Interviewer: A lone tryptophan stands out in the largely hydrophobic site on our target, a cupin domain-containing protein from Actinomycetes.

The target sequence is: MQELHPIGNKVLFENELVRVWQVDLDSREELPLHQHEVPYLVMHQTDGHLGVADADGSRARDVAADTFEWHAVGELHALTNLGDARYRNLLIELRTLRSNP

The starting nanobody is: DVQLQESGGGSVQAGGSLTLSCTASGLTSDVFINGWYRQAPGKERELIATIIIFDVTLYKDSVQGRFIITRDNTGDNTKSTVTLQMNRLKPEDTAVYYCNTYDLSTRKATWGQGTRVTVSS

This is the structural model for those sequences.
Amino acid sequence: MQELHPIGNKVLFENELVRVWQVDLDSREELPLHQHEVPYLVMHQTDGHLGVADADGSRARDVAADTFEWHAVGELHALTNLGDARYRNLLIELRTLRSNP
Amino acid sequence: DVQLQESGGGSVQAGGSLTLSCTASGLTSDVFINGWYRQAPGKERELIATIIIFDVTLYKDSVQGRFIITRDNTGDNTKSTVTLQMNRLKPEDTAVYYCNTYDLSTRKATWGQGTRVTVSS
């Protein structure tokens, strides 16, 4: 059984409604297997060439600095910086927007 | 140093509206999280609304649908105004309201001095 790890490198801010993480990966560094337990936003602070690995396999994607994306709860994956430059994002957990089936 | 000035408090009858304002000056970063907190007599201070990057807003259930947080920054990002529009006020909303600014790059919080809101039945 693989061990689950934090969803980011460092918590920068937390209150009752949100938790903000710094994701900061040098070239070829990995944010190892982690699971998202709440919906979250990602704001890319740098351009990135990223590898995402989950149960369906691995894929690469490019992201642009100063863009953001919304993500649903439940994602289980690992993230790798496939680029030559350092990649950073802010990851914001939305603690009051829990999905309830 | 960041300075916060709160205004807009006062007394209102139940069902009424008030708008609170919080102006931050001396800002050196463009990535902030703002919050409005309140402290009713005999209670602990509680977070009621927050605004994060891209002006995404989140609310405590007790104010959801009645309160609206917004933020307006100057073009050079040295000044920011955060507003709390409070509608359909109830006596339970009576409290001292505090604004808060958290700078994500410096990891420093600044608090306002508080503004009193009284809602009479």

How do they meet?

Designer: Numbering sequentially along each chain, the binder's CDR2 covers target L17, V18, L41, M43, F68 and I92, while CDR1 and CDR3 meet at target F13. All structures and outcomes here are computed, so experiments might show something different.

Interviewer: By your best estimate, does F54->L + Y59->W strengthen, weaken or preserve binding?

Designer: It strengthens it greatly, by this estimate, and becomes the working design. Leucine keeps target F68 but gives up M43, while position 59 only grazes target L17 either way. Binder T50 gains a hydrogen bond to target N15, so CDR2 may settle better, though neither mutation is isolated.

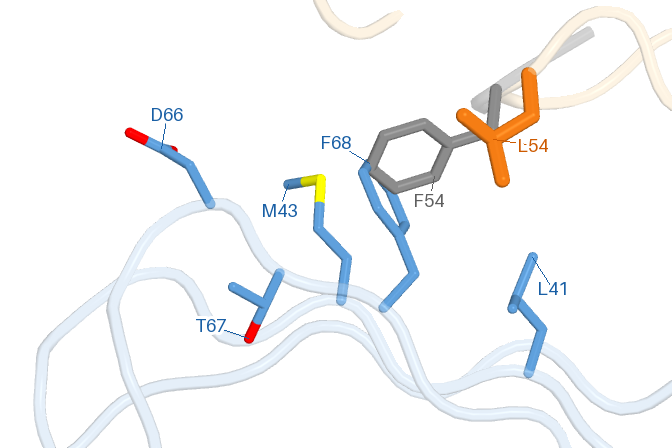
F54->L, with the old side chain gray, the new one orange, and target residues including M43 and F68 blue. These views use one predicted model apiece and draw its polar contacts as dashes; the discussion ignores those that don't recur across predictions.

Interviewer: With I53->P + Y102->F, does the binder hold on any differently?

Designer: Yes, it is predicted to hold on better, and both mutations stay. Proline keeps target M43 and I92 but loses L41 and F68. Phenylalanine still lies against target L12 and F13, without tyrosine's hydrogen bond to the L12 backbone. These losses don't explain the gain; perhaps proline stiffens the loop.

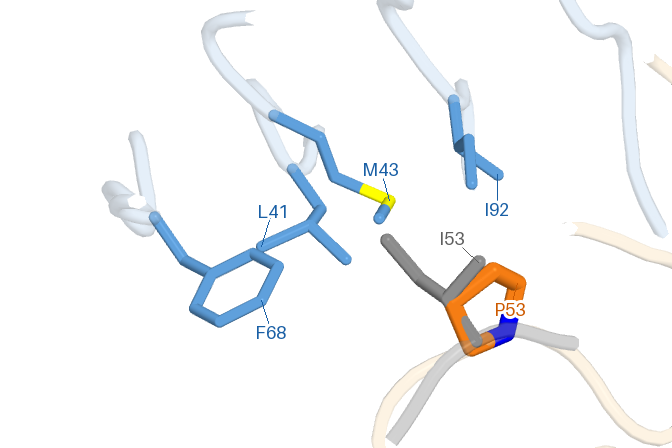
I53->P beside target L41, M43, F68 and I92.

Interviewer: What is the net effect of V31->L + L104->I?

Designer: Essentially none is predicted, so the working design stands. Position 31 moves from target L90 to M43, and 104 from target V20 to L90, plausibly an even exchange of hydrophobic contacts.

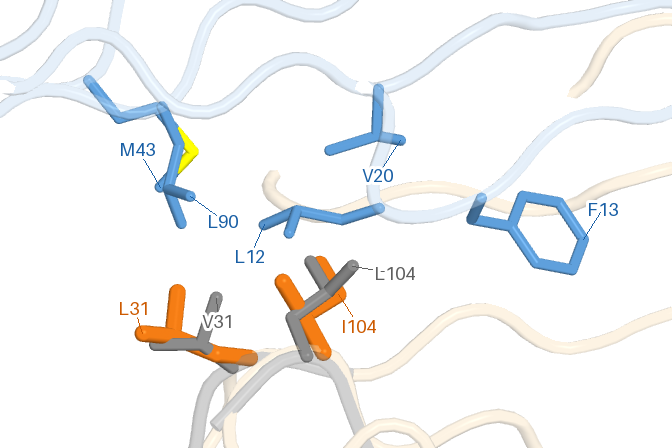
V31->L + L104->I near target V20, M43 and L90.

Interviewer: Is N100->Q + L104->I expected to enhance or reduce affinity?

Designer: It is expected to do neither, and is not kept. Binder N100 has no stable partner, and glutamine merely brushes target F13. Isoleucine again trades target V20 for L90.

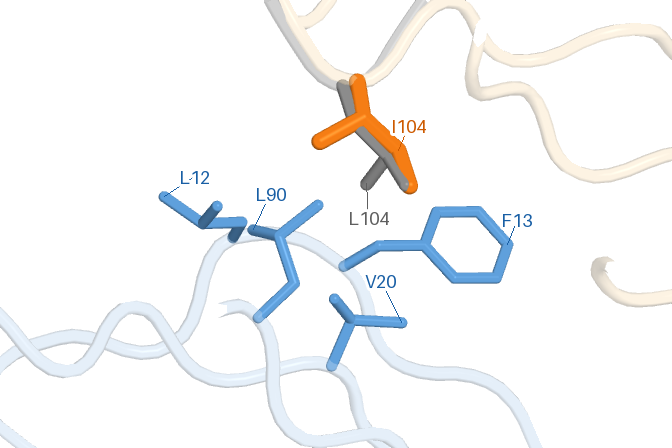
L104->I among target L12, F13, V20 and L90.

Interviewer: What would you expect from N34->D + R107->E?

Designer: Expect stronger binding, probably, and this becomes the working design. Arginine puts a positive charge near target K10, whereas glutamate forms a salt bridge with it and still touches L12. Turning repulsion into attraction is a plausible cause, although position 34 changes too, with no stable contact before or after.

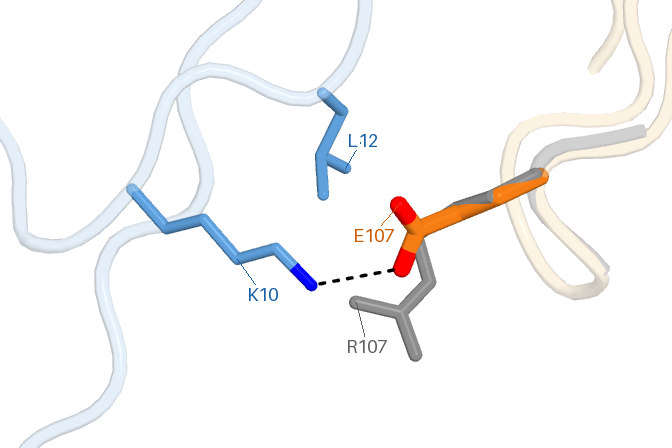
R107->E beside target K10 and L12.

Interviewer: How would F102->Y + L104->M change engagement?

Designer: It weakens the modelled engagement and is dropped. Tyrosine restores the hydrogen bond to the target's L12 backbone, while methionine keeps target V20 and L90 but exchanges L12 for I92. Burying a hydroxyl or ordering a flexible chain may cost more than those contacts repay.

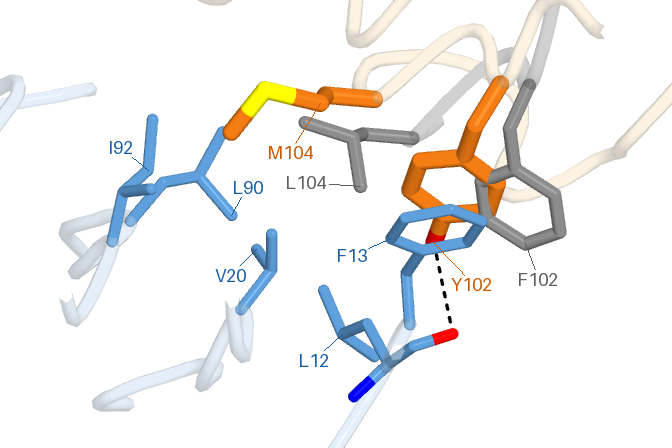
F102->Y + L104->M near target L12, F13, V20, L90 and I92.

Interviewer: What is your estimate for L54->F + L104->F?

Designer: Much weaker binding, by this estimate, so both leucines stay. The ring at 54 trades target W70, which leucine reaches in the working design, for M43. The ring at 104 trades target L12 for I92. Binder V31 and I33 also lose contacts, suggesting that the added bulk displaces neighbors.

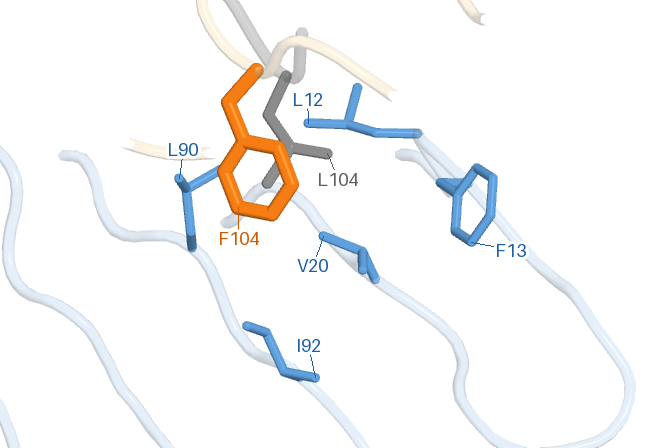
L104->F among target L12, V20, L90 and I92.

Interviewer: If we swap in I33->V + T50->A, does the hold change?

Designer: Yes, the mutant loses much of its predicted hold and is set aside. Valine keeps target F13 but falls short of V20. Alanine, lacking a hydroxyl, loses the bond to target N15, along with the V18 contact. New packing by binder I52 and L58 apparently cannot compensate.

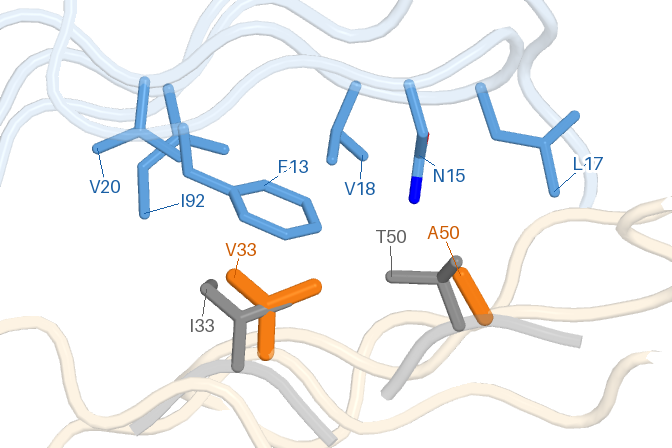
I33->V + T50->A near target F13, N15, V18 and V20.

Interviewer: What is the net effect of L54->G + F102->L?

Designer: A large net loss in predicted binding, so neither is kept. In the working design, L54 touches target L41, F68 and W70, and F102 touches target L12 and F13. The mutant cannot be placed reliably, so lost hydrophobic surface is only an inferred cause.

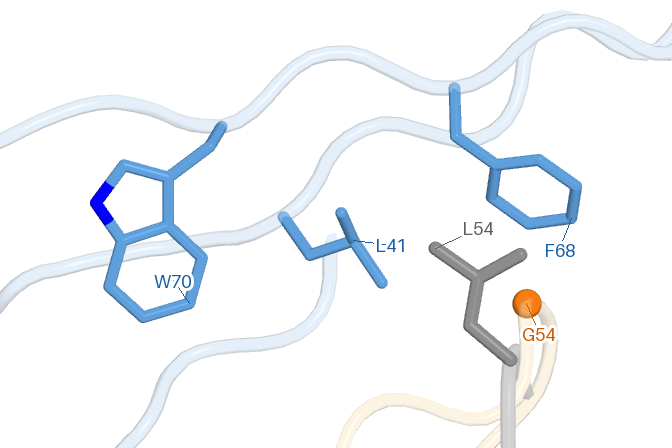
L54->G with target L41, F68 and W70.

Interviewer: Should V31->R + L58->F enhance or reduce affinity?

Designer: It is expected to reduce it, leaving the working design as it is. Arginine gives up target L90 but gains F68 and a salt bridge to D66. Phenylalanine extends from target L17 to V18, L94 and S99. The added contacts don't explain the loss, though a charge beside hydrophobic residues may be costly.

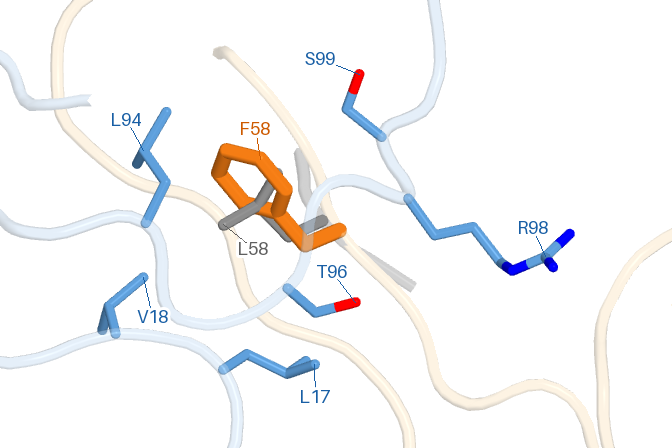
L58->F near target L17, V18, L94 and S99.

Interviewer: What would you expect of T50->I + F102->Y?

Designer: Expect weaker binding, likely, so it is not adopted. Isoleucine preserves packing with target L17 and V18 but cannot hydrogen-bond to N15. Tyrosine regains its bond to target L12, yet binder V31 and I33 lose contacts. The two hydrogen bonds may not be of equal value.

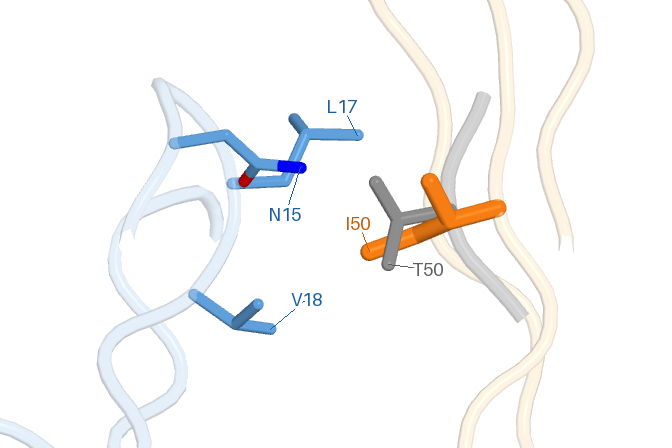
T50->I beside target N15, L17 and V18.

Interviewer: How would L54->Y + E107->D affect engagement?

Designer: It sharply weakens computed engagement and is discarded. Tyrosine keeps target F68 but leaves L41 and W70 for M43. Aspartate retains the negative charge yet loses the salt bridge to target K10 and only skims L12, probably because it is one carbon shorter.

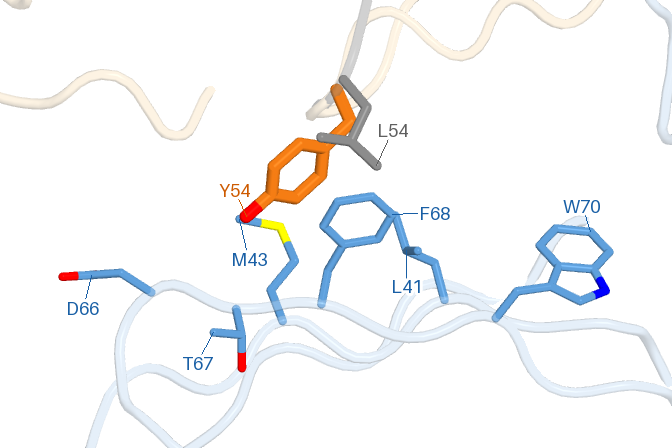
L54->Y among target L41, M43, F68 and W70.

Interviewer: Does I33->Y + L58->F strengthen, weaken or preserve binding?

Designer: It weakens it greatly, by this estimate, and the working design stands. There, I33 rests against target F13 and V20, and L58 against target L17. The mutant has no trustworthy placement; tyrosine may be too large at 33, but that is conjecture.

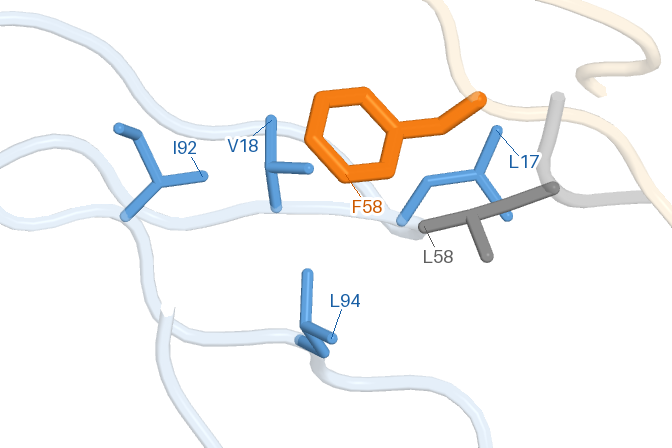
L58->F with target L17, V18, I92 and L94.

Interviewer: Does V31->I + P53->T hold on any differently?

Designer: Yes, its predicted hold is far poorer, so it is dropped. Isoleucine keeps valine's partners, target M43 and L90, while threonine retains target F68 but loses I92. A polar, less constrained residue may suit this hydrophobic patch badly, though the larger residue at 31 could contribute.

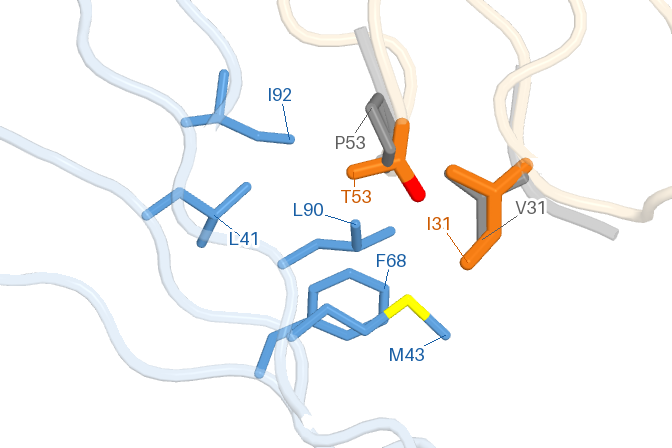
V31->I + P53->T near target M43, F68, L90 and I92.

Interviewer: What is the net effect of L54->Q + L104->I?

Designer: A net loss in predicted binding, and the leucines remain. Glutamine keeps only target F68, and isoleucine only target L90. Since L104->I appears in earlier neutral mutants, suspicion leans toward the polar glutamine, but the backgrounds differ.

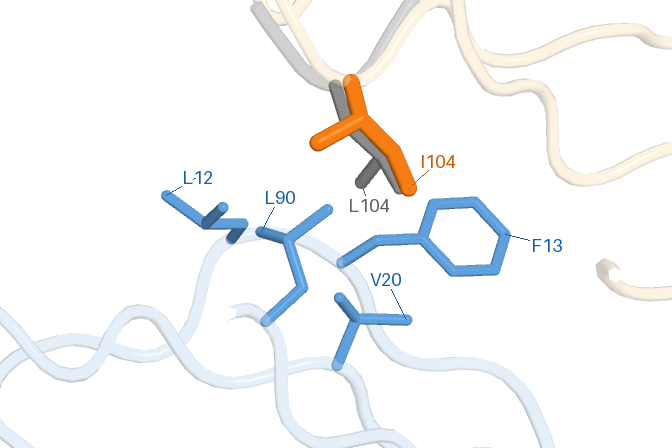
L104->I beside target L12, F13, V20 and L90.

Interviewer: Is T50->S + P53->V expected to enhance or reduce affinity?

Designer: It is expected to reduce it greatly, and is not carried forward. Serine keeps the bond to target N15 but, without threonine's methyl, loses L17 and V18. Valine adds target L41, yet binder V31, I33 and I52 all lose contacts, hinting that the loops shift.

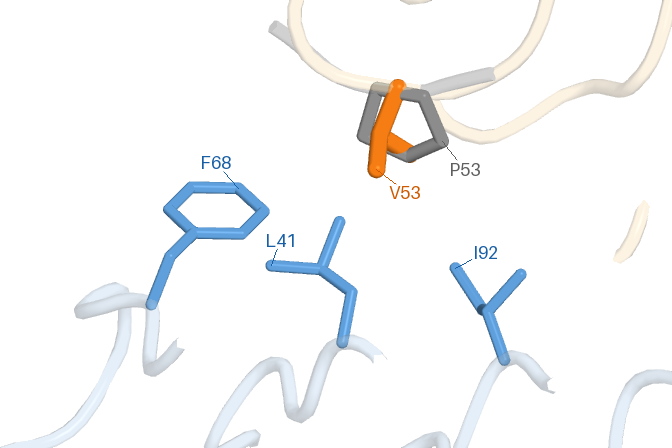
P53->V near target L41, F68 and I92.

Interviewer: Which design comes out best overall?

Designer: The one carrying N34->D + I53->P + F54->L + Y59->W + Y102->F + R107->E. It is predicted to bind far better than the start, with a confidently modelled interface.

Its sequence is: DVQLQESGGGSVQAGGSLTLSCTASGLTSDVFIDGWYRQAPGKERELIATIIPLDVTLWKDSVQGRFIITRDNTGDNTKSTVTLQMNRLKPEDTAVYYCNTFDLSTEKATWGQGTRVTVSS

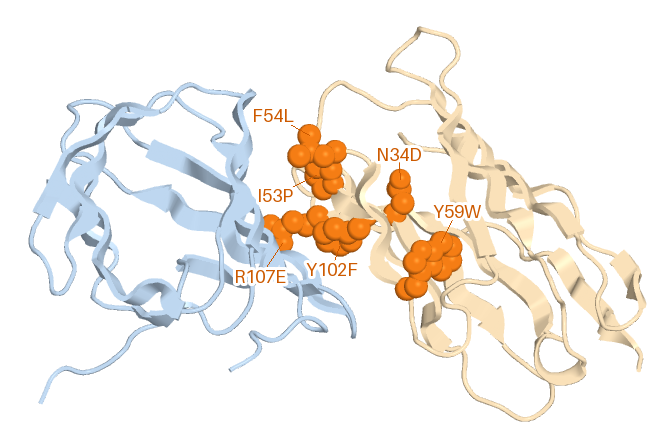
The whole complex, with the target pale blue, the binder pale orange and side chains that differ from the start as orange spheres.

Interviewer: What does this target want from a binder?

Designer: The predictions favor closely sized hydrophobic side chains across its strands. In CDR2, that means leucine at 54 against target L41, F68 and W70, and proline at 53 against target F68 and I92. In CDR3, it means phenylalanine at 102 on target L12 and F13, and leucine at 104 on target L12, V20 and L90. Binder V31 and I33 complete that surface.

The favored polar contacts come with packing. Threonine at 50 bonds to target N15 while touching L17 and V18, glutamate at 107 reaches target K10 while touching L12, and framework K60 pairs with target E16.

Since the mutations come in pairs, individual blame stays uncertain. Still, the predictions argue against aromatic, polar or absent side chains at 54, resizing 33, replacing T50 or P53, rings at 58 or 104, and a shorter or positive residue at 107. They favor a good fit over simply adding contacts.